The target is acyl carrier protein from Bdellovibrio bacteriovorus.

Target sequence: MAIHPKVKDIIVEQLGVDPDKVKAEASFIDDLGADSLDIVELVMAMEEEFDLEIPDEDAEKLKTVQDVASYLEKKGKA

Starting nanobody, numbered sequentially along the chain: EVQLVESGGGLVQPGGSLRLSCAASGFSISDSILSWVRQAPGKGLEWIGRISSNGRINYNPSLKSLVTISRDNSKNTLYLQMNSLRAEDTATYYCARYEIDEDYPYHREHVRYYWGQGTTVTVSS

A model of the two together, with the target as the first chain:
């Protein structure tokens, strides 16, 4: 699945990672070095960019780049 | 006992530079998520930047060119270097420690902070 450019941009900006590391299978915590607050802020940035609300219950399940991409696609936003 | 003590504020001329310190006690900054936040007189809080436990730093994009966050783990101290200061940078500057809720670490509604007393910076000619 192709990663939406804005999703990738947000991840790169929020986590300070090399864009080449932002692959669909990459785990935010294990592969991209995110801490718990990074996850909270990443979710909030996605909400703002894509104009949706992501409940905490859904947000805790978003562990990889693909998880976010699939979530946004299901919500009709990407 | 957790304490955060900011220092280094004072009067500085426009265009000047200043380094603020946040001395921590009761915990190790190397294991903590710490932030700098400021509040100009009569204004709301403005987030400046955050350092993660692994040392990665995120800045408010509007302030990124003006500030540098660093830490010295051996002194258990967080720093904020500010350059090219202008009158609008006059504010009280706080450091804050993110307090992780071990039961709900990824839940926005459980985000909490412990705050220092702040140190005041005045930029005036």
């Amino acid at each position: 699945m192709a990663i939406h450019p804005k999703v990738k941009d947000i991840i790169v900006e929020q986590l300070g990672v090399d864009p080449d590391k932002v692959k669909a299978e990459a785990s935010f915590i294990d592969d991209l070095g995110a801490d718990s607050l990074d996850i909270v802020e990443l979710v909030m940035a996605m909400e703002e960019e894509f104009d949706l609300e992501i409940p905490d219950e859904d947000a805790e399940k978003l562990k990889t780049v693909q998880d976010v991409a699939s979530y946004l696609e299901k919500k009709g936003k990407a | 006992e957790v304490q955060l003590v900011e220092s280094g504020g004072g009067l500085v001329q426009p265009g000047g530079s200043l380094r603020l310190s946040c001395a921590a006690s009761g915990f190790s900054i190397s294991d903590s998520i710490l932030s700098w936040v400021r509040q100009a007189p009569g204004k709301g809080l403005e987030w400046i930047g955050r350092i993660s436990s692994n040392g990665r730093i995120n800045y408010n994009p509007s302030l990124k060119s003006l500030v540098t966050i660093s830490r010295d783990n051996s002194k258990n101290t967080l720093y904020l270097q500010m350059n090219s200061l202008r009158a609008e940078d006059t504010a009280t500057y706080y450091c804050a420690r993110y307090e992780i809720d071990e039961d709900y670490p990824y839940h926005r509604e459980h985000v909490r902070y412990y705050w220092g007393q702040g140190t005041t910076v005045t930029v005036s000619s």

All structures and binding effects described here are computed predictions rather than measurements.

## Mutant 1

What happens on changing the binder's serine 52 to glycine, serine 53 to aspartate, asparagine 58 to lysine and tyrosine 113 to valine?

This mutant is predicted to bind more tightly and becomes the current lead. Lys58 keeps a hydrogen bond to the target's Gln14 backbone and adds a salt bridge to Asp38. Asp53 hydrogen-bonds to target Ser36, despite the like charge of nearby Asp35. These CDR2 contacts may help, but the whole binder shifts, so no single change earns the credit.

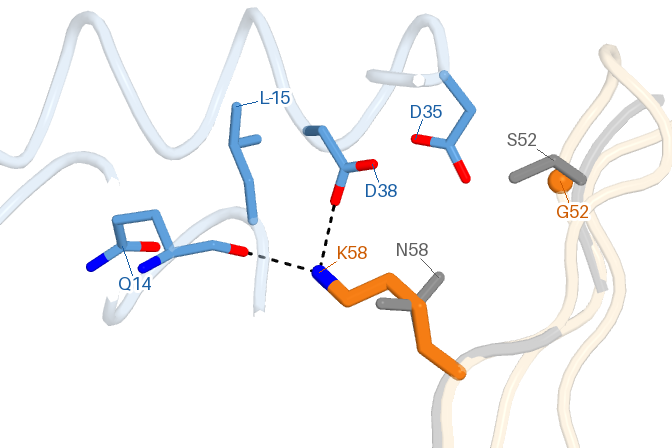
Asparagine 58 to lysine and serine 52 to glycine near target Gln14, Asp35 and Asp38 (blue), with old side chains (gray) overlaid on the new pose (orange side chains). Only one of the repeated predictions is pictured each time, with dashes for its possible hydrogen bonds; some don't hold up in repeat predictions, and the text doesn't count them.

## Mutant 2

What about glycine 52 to asparagine with proline 105 to leucine?

Binding is predicted to be far weaker, with no reliable placement on the target. Both original residues only graze the target, so their contacts do not explain the loss.

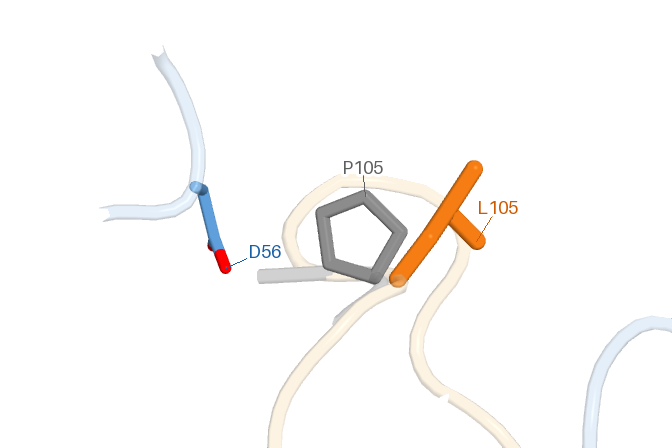
Proline 105 to leucine near target Asp56.

## Mutant 3

How does CDR3 take histidine 107 to arginine, arginine 108 to proline, histidine 110 to tyrosine and arginine 112 to proline?

The set is predicted to destabilize the complex greatly, leaving its geometry uncertain. In the current lead, His107 hydrogen-bonds to target Glu47 and Asp56, while Arg108 pairs with target Glu41. The prolines may distort the loop that presents them.

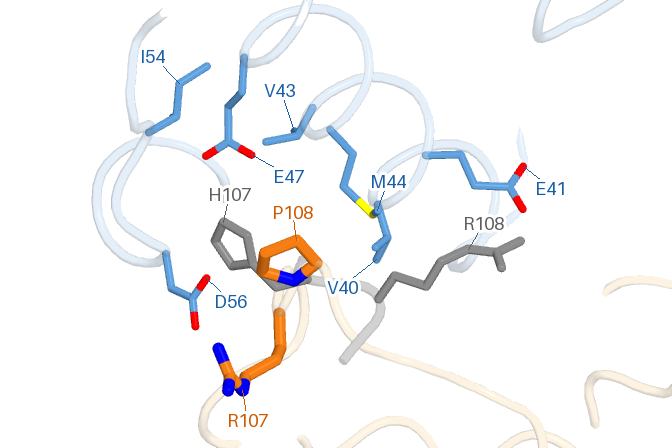
Histidine 107 to arginine and arginine 108 to proline near target Glu41, Met44, Glu47 and Asp56.

## Mutant 4

What follows from tyrosine 104 to asparagine and tyrosine 106 to tryptophan?

The mutant is predicted to bind more weakly. Trp106 covers the same target residues as tyrosine (Ile39, Asp56, Ala59 and Glu60) but loses a backbone hydrogen bond to Asp56. The larger ring may fit less well, though Asn104 could also contribute.

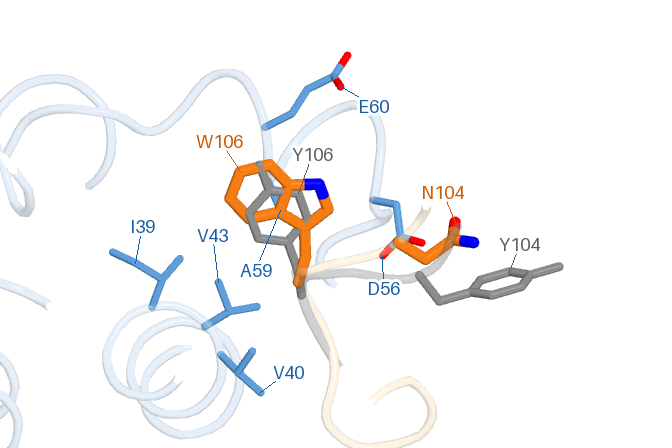
Tyrosine 106 to tryptophan and tyrosine 104 to asparagine near target Ile39, Asp56 and Glu60.

## Mutant 5

How do isoleucine 57 to leucine and arginine 108 to methionine fare?

They are predicted to stabilize the complex and are carried forward. Met108 gives up arginine's salt bridge to target Glu41 and lies against Leu37, Val40 and Met44, a hydrophobic patch that plausibly suits it better. The binder's Arg50 picks up the freed glutamate. Position 57 makes no lasting contact either way.

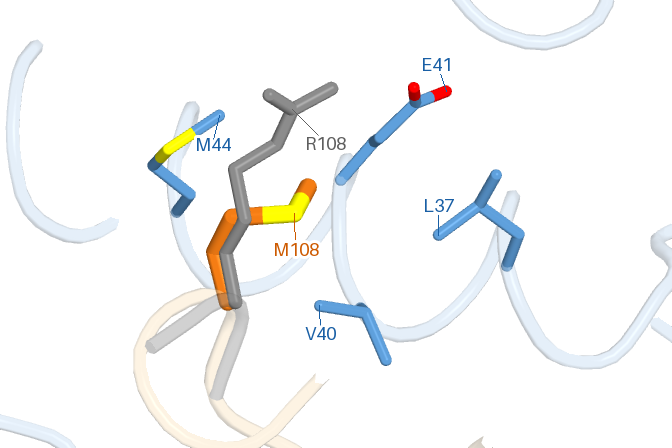
Arginine 108 to methionine near target Leu37, Val40, Glu41 and Met44.

## Mutant 6

What comes of lysine 58 to glycine with proline 105 to tyrosine?

Much weaker binding is predicted, and no dependable arrangement emerges. Glycine cannot replace lysine's salt bridge to target Asp38, and removing proline may also loosen CDR3.

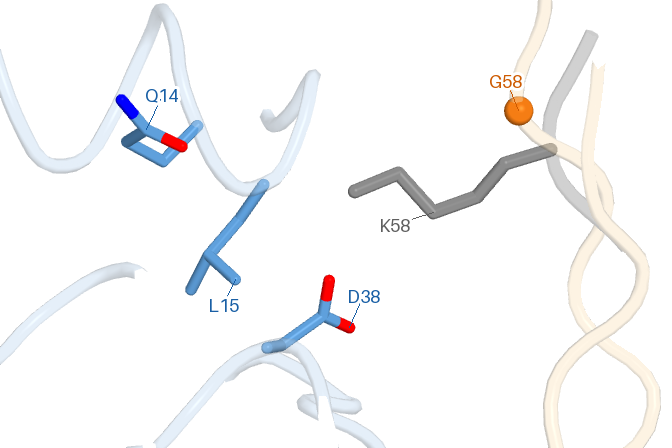
Lysine 58 to glycine near target Gln14, Leu15 and Asp38.

## Mutant 7

What about arginine 50 to aspartate, lysine 58 to asparagine, tyrosine 106 to isoleucine and methionine 108 to phenylalanine?

Together they are predicted to destabilize the complex severely, and the binder cannot be placed with confidence. Arg50 pairs with target Asp35, Asp38 and Glu41 in the current lead, so aspartate there would probably be repelled, whatever the other changes cost.

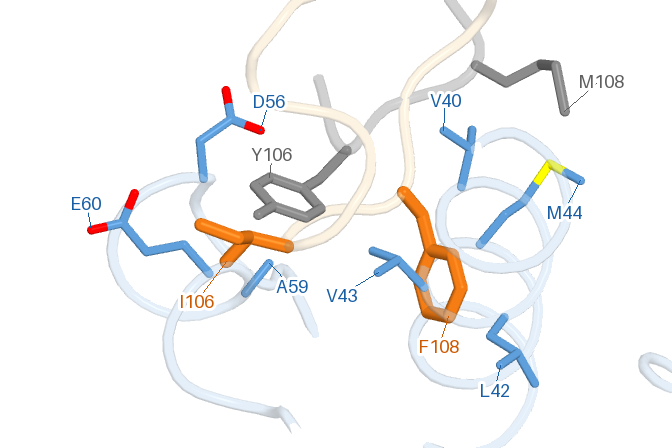
Tyrosine 106 to isoleucine and methionine 108 to phenylalanine, overlaid on the earlier pose near target Val40, Met44 and Asp56.

## Mutant 8

What is the effect of aspartate 53 to threonine and valine 111 to leucine?

This mutant is predicted to bind far more weakly. Thr53 loses aspartate's hydrogen bonds to target Ser36, and the binder's Arg50 and Asn54 let go of target Asp35. Leu111 still touches target Leu37. The disrupted polar network seems the likelier cause, even though a like-charge pairing disappears.

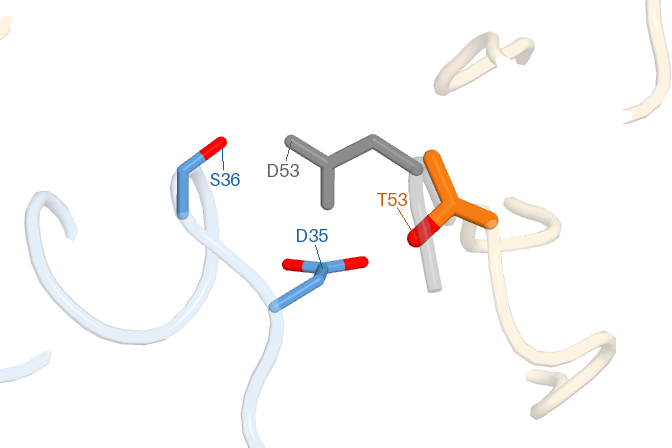
Aspartate 53 to threonine near target Asp35 and Ser36.

## Mutant 9

How does the binder respond to isoleucine 33 to leucine, glycine 52 to phenylalanine, tyrosine 98 to arginine and aspartate 103 to phenylalanine?

The prediction is a much less stable complex with no trustworthy geometry. Ile33 and Tyr98 rest against target Leu37 in the current lead. A charge beside that leucine, or bulk at binder position 52, could be responsible.

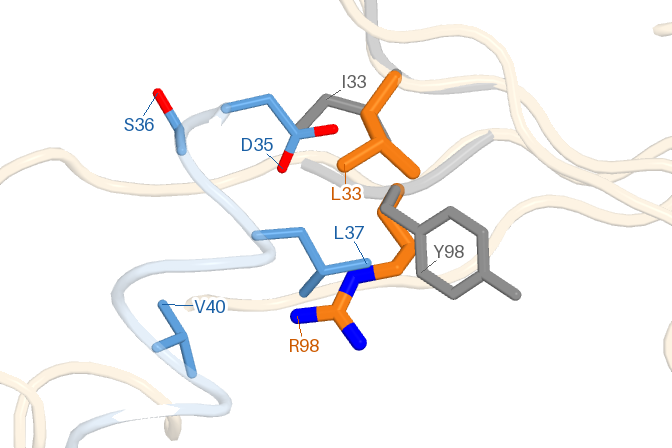
Tyrosine 98 to arginine and isoleucine 33 to leucine, overlaid on the earlier pose near target Ser36 and Leu37.

## Mutant 10

What do aspartate 103 to glutamate and tyrosine 104 to arginine do?

Predicted binding is essentially unchanged, so the current lead stays. Both positions only brush target Asp56 before and after, and the arginine forms no salt bridge. The binder's Tyr106 loses its backbone hydrogen bond, which suggests that bond is dispensable.

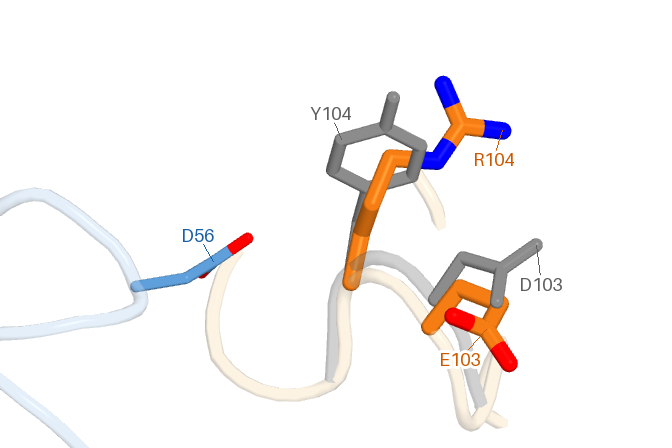
Tyrosine 104 to arginine and aspartate 103 to glutamate near target Asp56.

## Mutant 11

And lysine 58 to asparagine with histidine 107 to proline?

The pair is predicted to destabilize the complex sharply, without a credible pose. Asparagine lacks the charge that pairs with target Asp38, and proline cannot donate histidine's hydrogen bonds, so both loops may lose their hold.

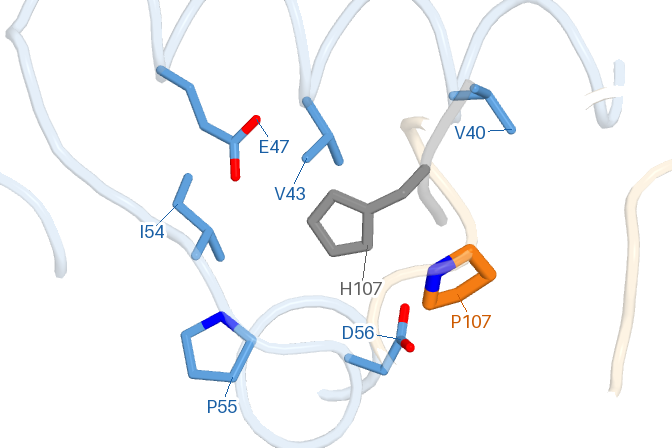
Histidine 107 to proline, overlaid on the earlier pose near target Glu47, Ile54 and Asp56.

## Mutant 12

Where do arginine 50 to threonine and histidine 107 to leucine take the design?

It is predicted to bind much more weakly, and its placement is unresolved. Both original residues engage the target's carboxylates, which short, neutral threonine and nonpolar leucine probably serve poorly.

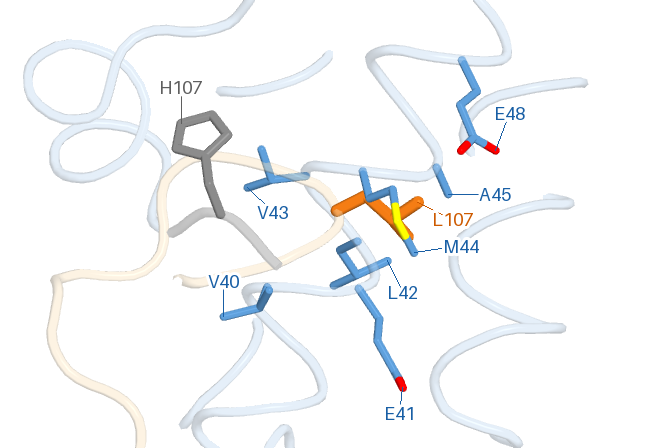
Histidine 107 to leucine, overlaid on the earlier pose near target Val40, Val43 and Met44.

## Mutant 13

What results from tyrosine 98 to histidine and histidine 107 to arginine?

Tighter binding is predicted, and this becomes the current lead. Arg107 turns the hydrogen bonds with target Glu47 and Asp56 into salt bridges and still holds the Ile54 backbone, while His98 stays against target Leu37. Better charge matching is the likely reason, which suggests that the third mutant suffers from its other changes.

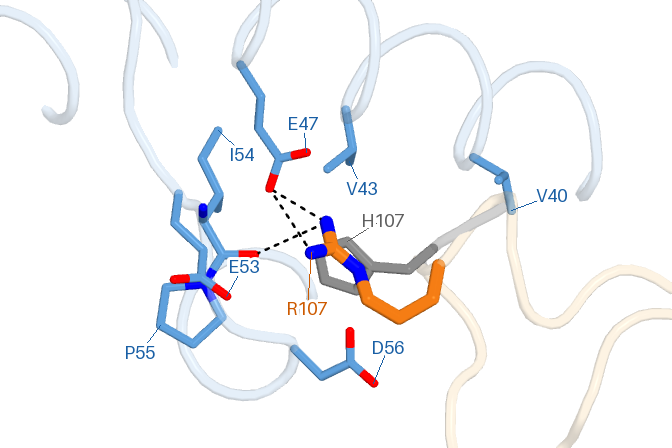
Histidine 107 to arginine near target Glu47, Ile54 and Asp56.

## Mutant 14

How about arginine 50 to tyrosine and tyrosine 106 to phenylalanine?

These are predicted to destabilize the complex greatly. Tyr50 hydrogen-bonds to target Asp35 and Asp38, but arginine's salt bridges to them and to Glu41 are gone. Phe106 preserves the ring's packing, so the lost charge is the stronger suspect.

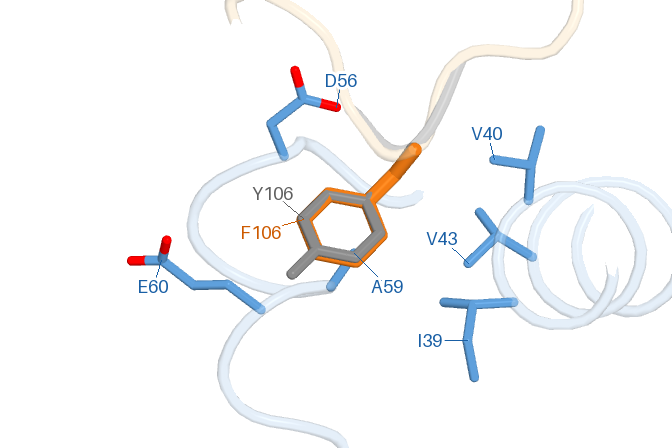
Tyrosine 106 to phenylalanine near target Ile39, Val43, Ala59 and Glu60.

## Mutant 15

What happens with lysine 58 to arginine and histidine 98 to methionine?

The mutant is predicted to bind about as tightly, and neither change is kept. Arg58 retains the salt bridge to target Asp38 and adds contacts with Gln14 and Leu15, without evident net benefit. Met98, like histidine, leans on target Leu37.

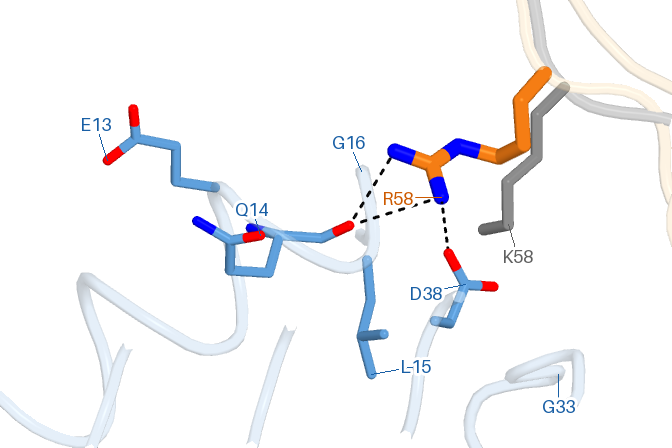
Lysine 58 to arginine near target Gln14, Leu15 and Asp38.

## Mutant 16

What of arginine 50 to tryptophan with tyrosine 106 to lysine?

Far weaker binding is predicted, with no well-defined pose. Tryptophan cannot form arginine's salt bridges, and lysine lacks the ring that covers target Ile39, Val43 and Ala59. Either loss could matter.

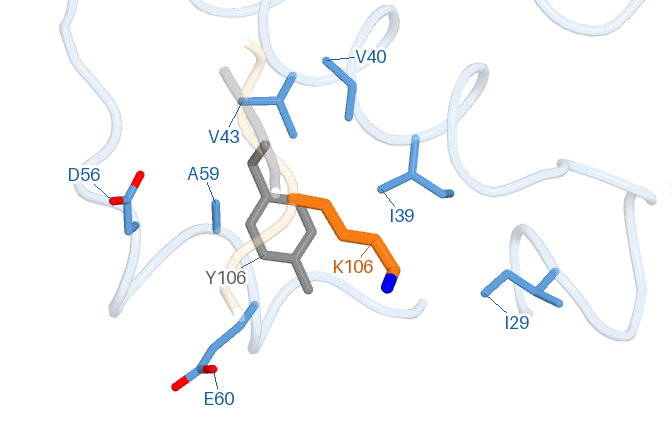
Tyrosine 106 to lysine near target Ile39, Val43, Asp56 and Glu60.

## What the predictions favor

The best design is mutant 13: EVQLVESGGGLVQPGGSLRLSCAASGFSISDSILSWVRQAPGKGLEWIGRIGDNGRLKYNPSLKSLVTISRDNSKNTLYLQMNSLRAEDTATYYCARHEIDEDYPYRMEHVRVYWGQGTTVTVSS

It is predicted to bind far more tightly than the starting nanobody, with moderate confidence in the modelled interface.

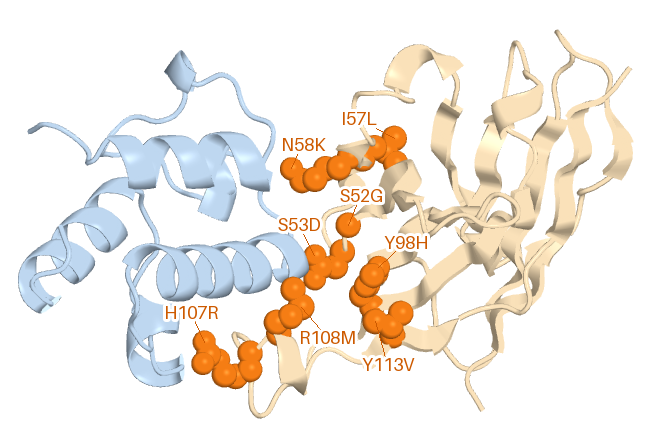
The final complex, with the target pale blue, the binder pale orange and side chains that differ from the start as orange spheres.

The predictions favor positive charges that reach the target's acidic groups directly: Arg50 against Asp35, Asp38 and Glu41, lysine or arginine at 58 against Asp38, and Arg107 against Glu47 and Asp56. They also favor the binder's Asp53 as a hydrogen-bond partner for target Ser36.

On the target's hydrophobic surface, they favor flexible, nonpolar Met108 over Leu37, Val40 and Met44, and the ring of Tyr106 over Ile39, Val43 and Ala59. Binder residues Ile33, His98, Ile100 and Val111 surround target Leu37, with methionine apparently acceptable at 98.

They disfavor replacing Arg50, removing the charge at 58, enlarging Gly52, and adding or removing prolines in CDR3. Each of these comes with other changes, so their individual costs remain inferences.